The target is an isochorismatase-like domain-containing protein: MSYTPNNGPYDALSPENAVLLLIDHQIGLMQLIDDMSPETAKNNVLGLARAAKTLGLPVILTTSRDWGPNGALVPELAALFPDSEVIRRPGVINAYRWPAFREALEATGRKKVIIAAVTDATCLSFPSLDMVLDGYEVHAVMDASGAEAPGQMVREAVVANLSKAGVNIRTWFGVVAELIADWRRDEAQGWPLATGAVHDHLPSWGYLLDTDMAYGTGRMTPPAWFKEGESEPTGRTPAVGTSAQSG

The starting binder is a 70-residue minibinder: GEEEARRRRIEADRQMYRYEFIKQQEWLEEHGIEPGDEEKIAKANQSPEFIQSQLEAAAEAKAMKDAYLA

Computed backbone of the complex, before any changes:
Amino acid sequence: MSYTPNNGPYDALSPENAVLLLIDHQIGLMQLIDDMSPETAKNNVLGLARAAKTLGLPVILTTSRDWGPNGALVPELAALFPDSEVIRRPGVINAYRWPAFREALEATGRKKVIIAAVTDATCLSFPSLDMVLDGYEVHAVMDASGAEAPGQMVREAVVANLSKAGVNIRTWFGVVAELIADWRRDEAQGWPLATGAVHDHLPSWGYLLDTDMAYGTGRMTPPAWFKEGESEPTGRTPAVGTSAQSG
Amino acid sequence: GEEEARRRRIEADRQMYRYEFIKQQEWLEEHGIEPGDEEKIAKANQSPEFIQSQLEAAAEAKAMKDAYLA
Repeated sequence: MSYTPNNGPYDALSPENAVLLLIDHQIGLMQLIDDMSPETAKNNVLGLARAAKTLGLPVILTTSRDWGPNGALVPELAALFPDSEVIRRPGVINAYRWPAFREALEATGRKKVIIAAVTDATCLSFPSLDMVLDGYEVHAVMDASGAEAPGQMVREAVVANLSKAGVNIRTWFGVVAELIADWRRDEAQGWPLATGAVHDHLPSWGYLLDTDMAYGTGRMTPPAWFKEGESEPTGRTPAVGTSAQSG
Repeated sequence: GEEEARRRRIEADRQMYRYEFIKQQEWLEEHGIEPGDEEKIAKANQSPEFIQSQLEAAAEAKAMKDAYLA
């Protein structure tokens, strides 16, 4: 690897030291989300999950009572991890207190956890508090989770309680950016994050990248819906290599 | 105002998930799986056929929501 090693004073999250925990993103439970649009929460957890997959992080998926009103795991997450076994809980609300979940986490050997869950006050909070007390560095991803009614009041109470307990309060793209650490890591692999998870799930970036590719460097044909009727930008192969490409 | 617009968006999303949940139940019924059969439901929930069916239901729900909000 040609990238600068993690050599700063902050011991950052990395694909080598963290595990992603996704708890109870189920089609019934998504309906409980009241502090943001449930589709926003799904968009963000998919961005986080896709980024973790691309970067090679271990990902642990779990559901609670998926035969009842909670419903099945959202299909988009299930489709991302077709070879992974979802840890099914019969009703234990605190996933960390379910032996199969704890065993899976311990088997990773990882001490830094990135956690997202539905809902904030319960399935996010309870395992986060236990994991901090057991010596894990916990990063709770609020915008990939979701607070039940009355929404904002619950989220504010949860953030206060978790922060007091030593849980790091995060948002999904901030975590992903920390994991990337250096865009040259992505560049060396052909931009799988910049043109994939980040493009698709951080809409401002997707629009910015599409615009730059269409008009800035001529490296991308505008989407039909964006530039219907316009000619392609100059050249089918970029006439100008970036400084990163040509050295 | 802003709070009502926010509530309307949330309710529209909830209708999408209600549709998806109904489609889940219909799929189970079509495959002879009883509501309390935890083992068969668990196997179904992770099967490629079920996942594909649910992806289609999610796309249908989104199209219906987009048409409603247009």

The site is mostly loops, flanked by helical segments. Binder helix 1 runs along target residues I27 to E39, including the acidic D34, and reaches target P69 to A72. Helix 2 meets target D66, W67 and R88, while helix 3 lies over target A72 to A79. All structures and binding effects here are computed, not measured.

## Mutant 1

The binder receives D13->S/Q46->R, and the predicted outcome is an improvement. Binder S13 keeps the aspartate's hydrogen bonds to target S37 and the E39 backbone, without putting a negative charge beside that glutamate. Binder Q46 only grazes the target, whereas R46 hydrogen-bonds to the backbone of target F81, P82 and S84 and rests on V86. Arginine suits exposed carbonyls, though either change could be responsible. Binder K62 and K65 also gain salt bridges to target E39. This becomes the working design.

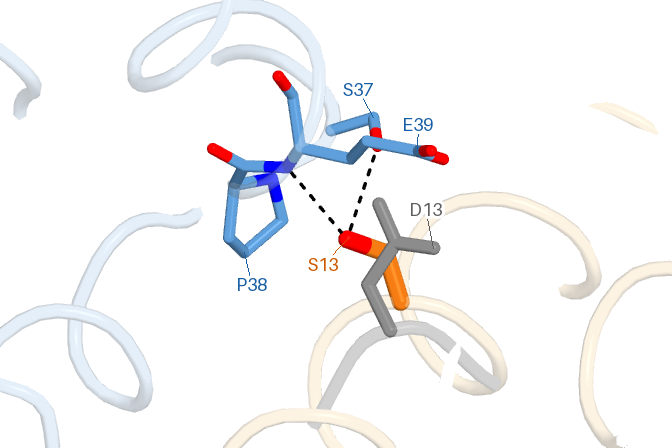
D13->S beside target S37, P38 and E39, with the old side chain gray, the new one orange and target residues blue. In every panel, a dashed line is a polar contact in that particular model; the description keeps to bonds found in a majority of the models.

## Mutant 2

For S13->M/R18->N, the prediction is severely impaired binding. No reliable complex emerges, so there are no new contacts to inspect. Binder R18 only brushes target Q31, while binder S13 sits against target S37 to E39, where methionine may be too bulky.

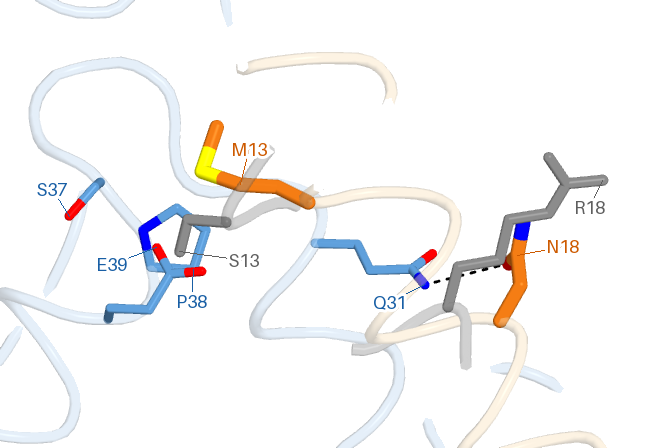
S13->M/R18->N near target Q31, S37, P38 and E39.

## Mutant 3

E38->R/I51->W is modelled as a large regression from the working design. Binder R38 still lies on target W67, but loses the glutamate's hydrogen bonds and brings positive charge near target R88. Binder W51 leaves target A79 and spreads over A72, L73 and P75, while binder R46 loses its bonds to target F81 and P82. Repulsion and crowding are both plausible.

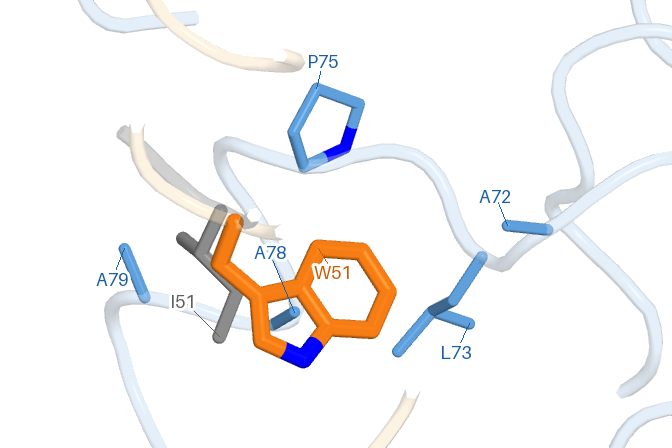
I51->W among target A72, L73, P75, A78 and A79.

## Mutant 4

Computed against the working design, E38->M/F50->Y is strongly negative for binding. Binder M38 keeps its backbone bond to target R88 and still touches W67, but the hydrogen bond to that tryptophan goes, suggesting that packing alone is insufficient. Binder Y50 also largely gives up the phenylalanine's contact with target A72.

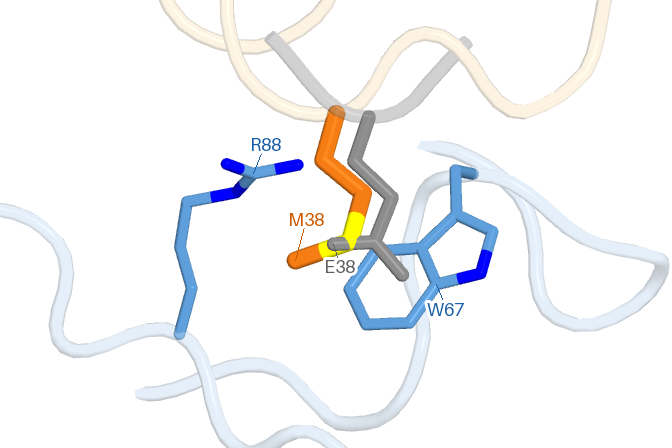
E38->M beside target W67 and R88.

## Mutant 5

With I10->S/E38->H, the binder is predicted to hold the target far less firmly. The small binder S10 loses isoleucine's hydrophobic packing against target M36. Binder H38 stays against target W67 but no longer hydrogen-bonds to it or to R88. Either loss could matter.

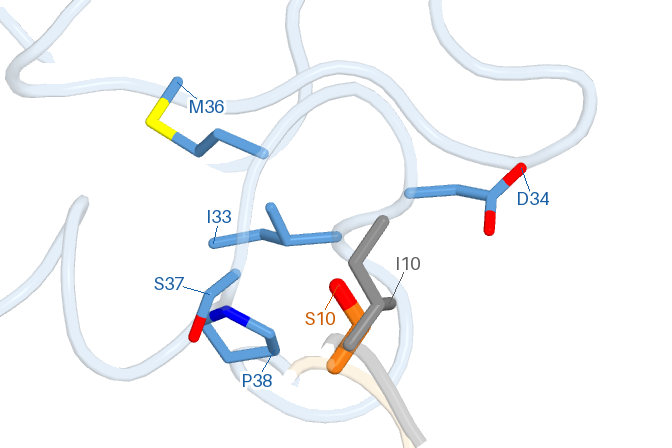
I10->S near target D34, M36 and P38.

## Mutant 6

The next change is R7->I/L55->R, and predicted binding declines steeply. The mutant cannot be placed with confidence. In the working design, binder R7 forms a salt bridge with target D34, which isoleucine cannot do, and binder L55 covers target P75 and E76, where the proline ring probably prefers a nonpolar partner.

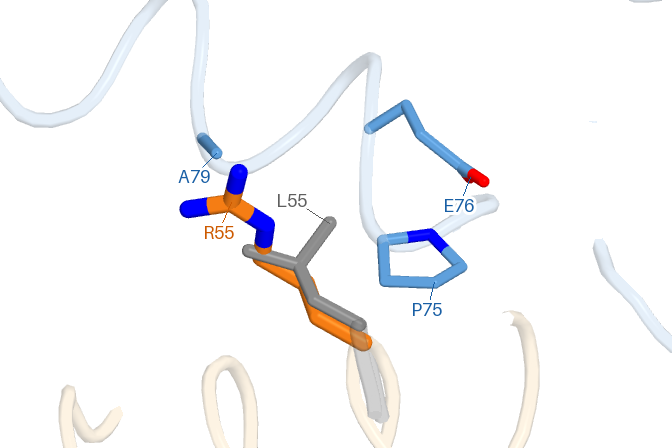
L55->R beside target P75, E76 and A79.

## Mutant 7

Modelling R7->H/R46->Y gives greatly impaired binding. Binder H7 loses the salt bridge to target D34 and finds no stable substitute. Binder Y46 trades arginine's bonds to the target backbone for hydrogen bonds to target T63 and D66 and contact with R88. These additions apparently fail to offset the losses.

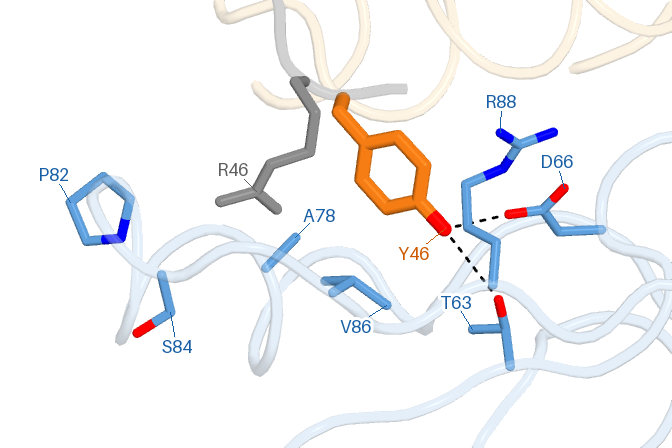
R46->Y among target T63, D66, P82, S84, V86 and R88.

## Mutant 8

R14->T/E20->Y is a major predicted step back from the working design. Binder R14 pairs with target D34 and hydrogen-bonds to the Q31 and I33 backbone; the short threonine keeps only packing against Q31. Binder Y20 gains contact with target I27 and a hydrogen bond to K42, seemingly too little to compensate.

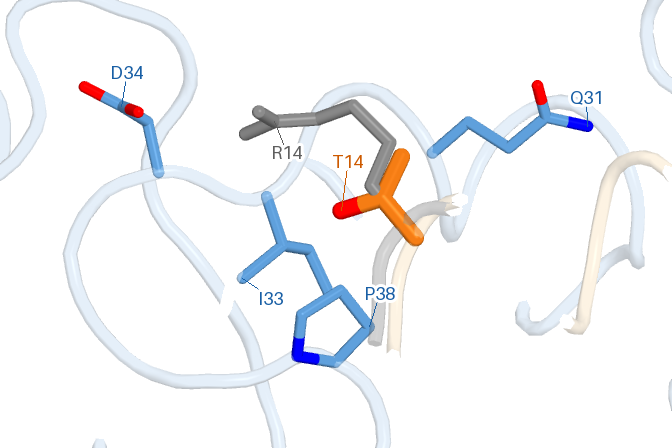
R14->T beside target Q31, I33, D34 and P38.

## Mutant 9

Against the working design, R14->K/N45->I computes as positive for binding. Binder K14 gives up arginine's bonds to the target backbone but keeps the D34 salt bridge and lies along target Q31, D34 and P38, suggesting that charge matters more than those bonds. Binder I45 settles against target D66 and A72, which asparagine scarcely reaches, and binder Y17 gains a hydrogen bond to target K42. Both changes enter the working design, their separate contributions unknown.

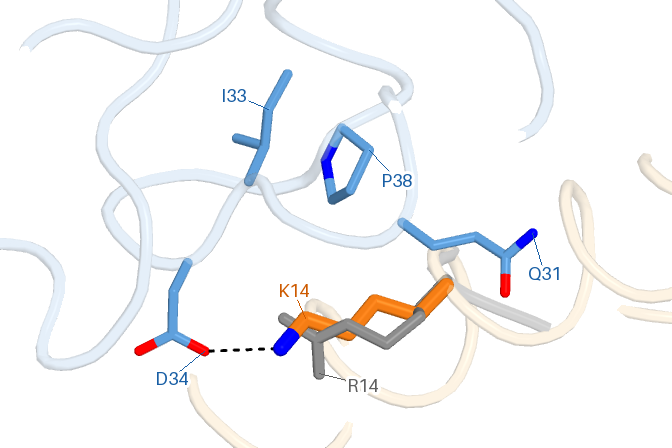
R14->K beside target Q31, I33, D34 and P38.

## Mutant 10

With R7->A/K14->Y, the binder is expected to grip much less firmly. Both positions lose their salt bridges to target D34. Binder Y14 does hydrogen-bond to target D34 and the I33 backbone, but a neutral donor is probably a poor replacement for the charges. Binder I10, S13 and Y17 also lose contacts.

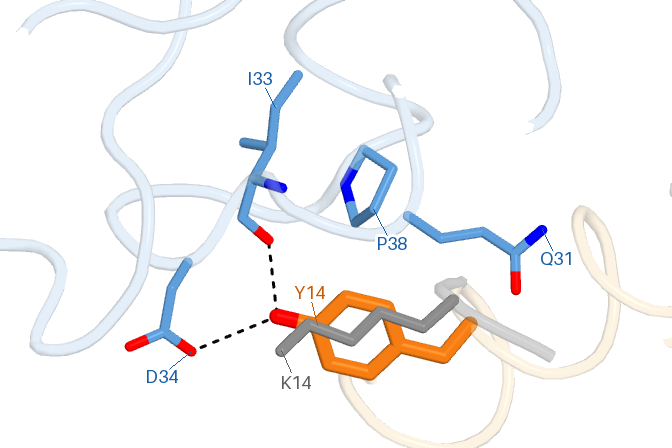
K14->Y beside target Q31, I33, D34 and P38.

## Mutant 11

The binder takes F21->L/L55->K, and the computed outcome is a decline. Binder F21 lies on target P69 and G71, a natural seat for a flat ring, whereas leucine shifts to target I27. Binder K55 keeps target P75 but loses E76, forming no salt bridge despite the opposite charges.

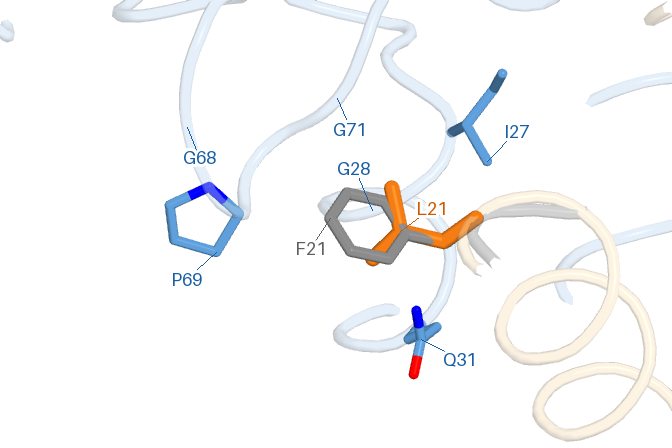
F21->L near target I27, P69 and G71.

## Mutant 12

For F21->H/R46->Q, modelling indicates impaired binding. Binder H21 hydrogen-bonds to target Q31 and the P69 backbone but moves off G71 toward I27 and G28. Restoring binder Q46 removes the bonds to target F81, P82 and S84, so the histidine cannot be judged alone.

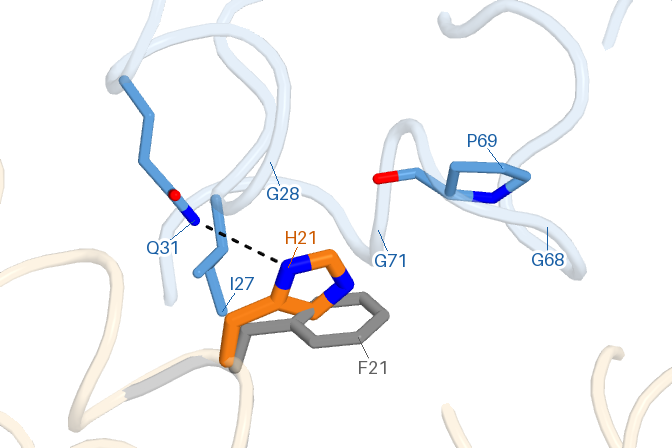
F21->H among target I27, G28, Q31, P69 and G71.

## Mutant 13

Q24->V/A42->W falls far behind the working design in predicted binding. Binder V24 has no polar group to maintain glutamine's hydrogen bond to the target A72 backbone. Binder W42 extends beyond alanine's contact with target R88 onto D66 and V86, while binder R46 loses its hold on target V86, perhaps crowded by the indole.

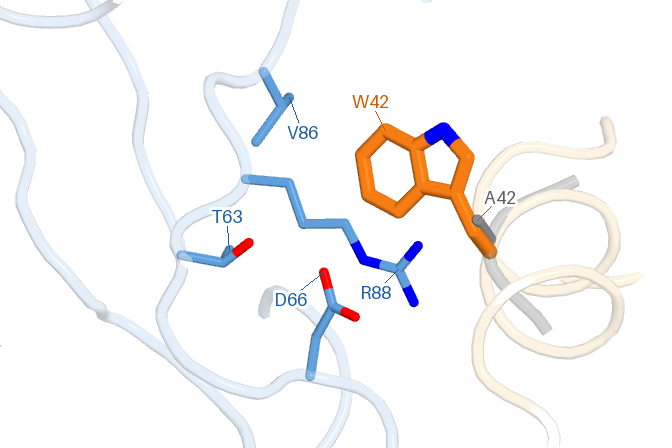
A42->W beside target D66, V86 and R88.

## Mutant 14

Compared with the working design, A42->G/A58->Y has a positive computed effect. Binder G42 nearly relinquishes target R88. Binder A58 hardly reaches the target, but tyrosine stretches to target K42, plausibly burying part of its aliphatic stem. Binder S13 also gains contacts with target E39, and binder E20 with target I27. Neither change is isolated, and both join the working design.

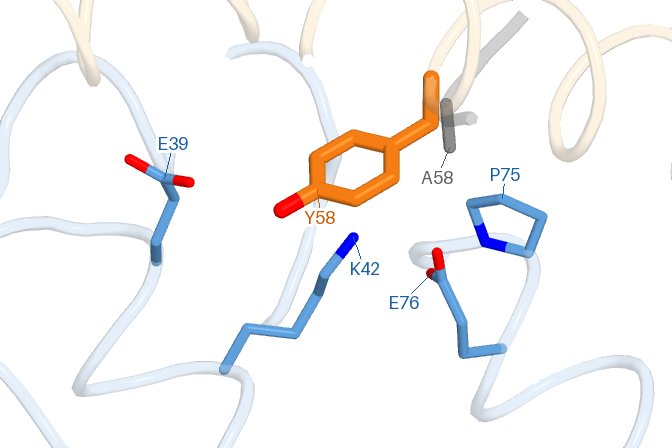
A58->Y near target E39, K42, P75 and E76.

## Mutant 15

With F21->V/R46->E, the modelled binder holds less firmly. Binder V21, like leucine, leaves target P69 and G71 for I27. Binder E46 makes no lasting contact, as one might expect of a carboxylate, which cannot donate arginine's hydrogen bonds to the target backbone.

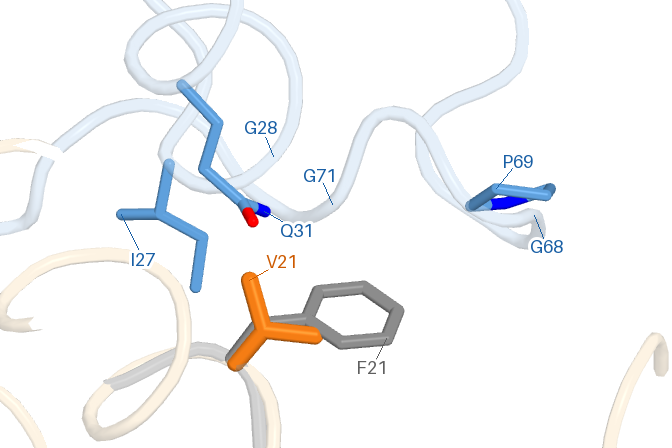
F21->V near target I27, P69 and G71.

## Mutant 16

The change K14->E/E20->F brings a sharp predicted decline. No trustworthy arrangement of the complex results. Binder E14 would replace the salt bridge to target D34 with repulsion, a likely cause, though the effect of phenylalanine where binder E20 meets target I27 and P75 is unknown.

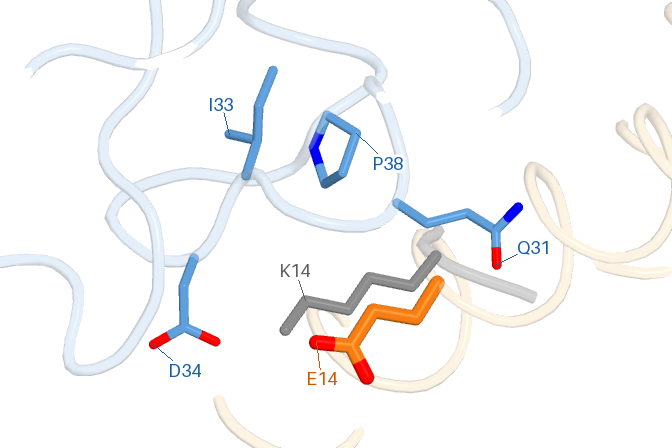
K14->E, laid onto the earlier design's pose, beside target Q31, I33, D34 and P38.

## The resulting design

The best design is mutant 14, carrying D13->S/R14->K/A42->G/N45->I/Q46->R/A58->Y. It is predicted to bind far better than the start, with a confidently modelled interface.

Its sequence is: GEEEARRRRIEASKQMYRYEFIKQQEWLEEHGIEPGDEEKIGKAIRSPEFIQSQLEAYAEAKAMKDAYLA

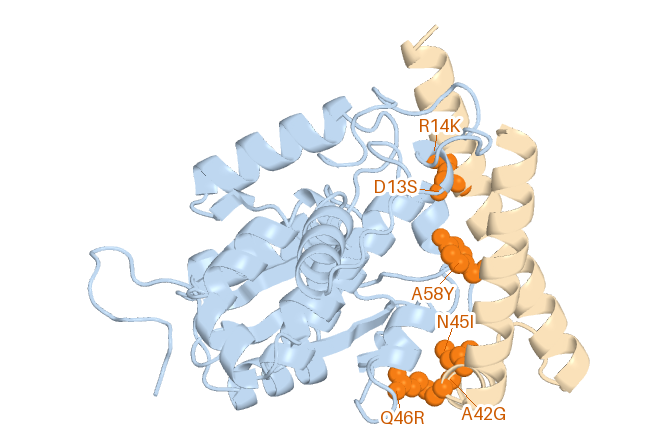
The final complex, with the target pale blue, the binder pale orange and side chains that differ from the start as orange spheres.

## What the target wants

Because the changes come in pairs, preferences at single positions are inferences. On binder helix 1, the predictions favor positive charges at 7 and 14 for target D34, a small neutral hydrogen-bonding residue at 13 for target S37 and E39, and phenylalanine at 21 over target P69 and G71. They also favor keeping binder I10 against target M36 and binder Q24 bonded to target A72.

On helix 2, they favor glutamate at 38 beside target W67 and R88, a small residue at 42, isoleucine at 45, and arginine at 46 for the backbone of the target's F81 to S84 loop. On helix 3, they favor nonpolar F50, I51 and L55 over target A72 to A79, with binder Y58 reaching target K42.

The predictions argue against removing the charges around target D34, replacing binder F21, E38 or R46, adding bulk at binder 13, 42 or 51, and placing positive charge at binder 55. New contacts alone are a poor guide, since several mutants gain them and are still predicted to bind worse.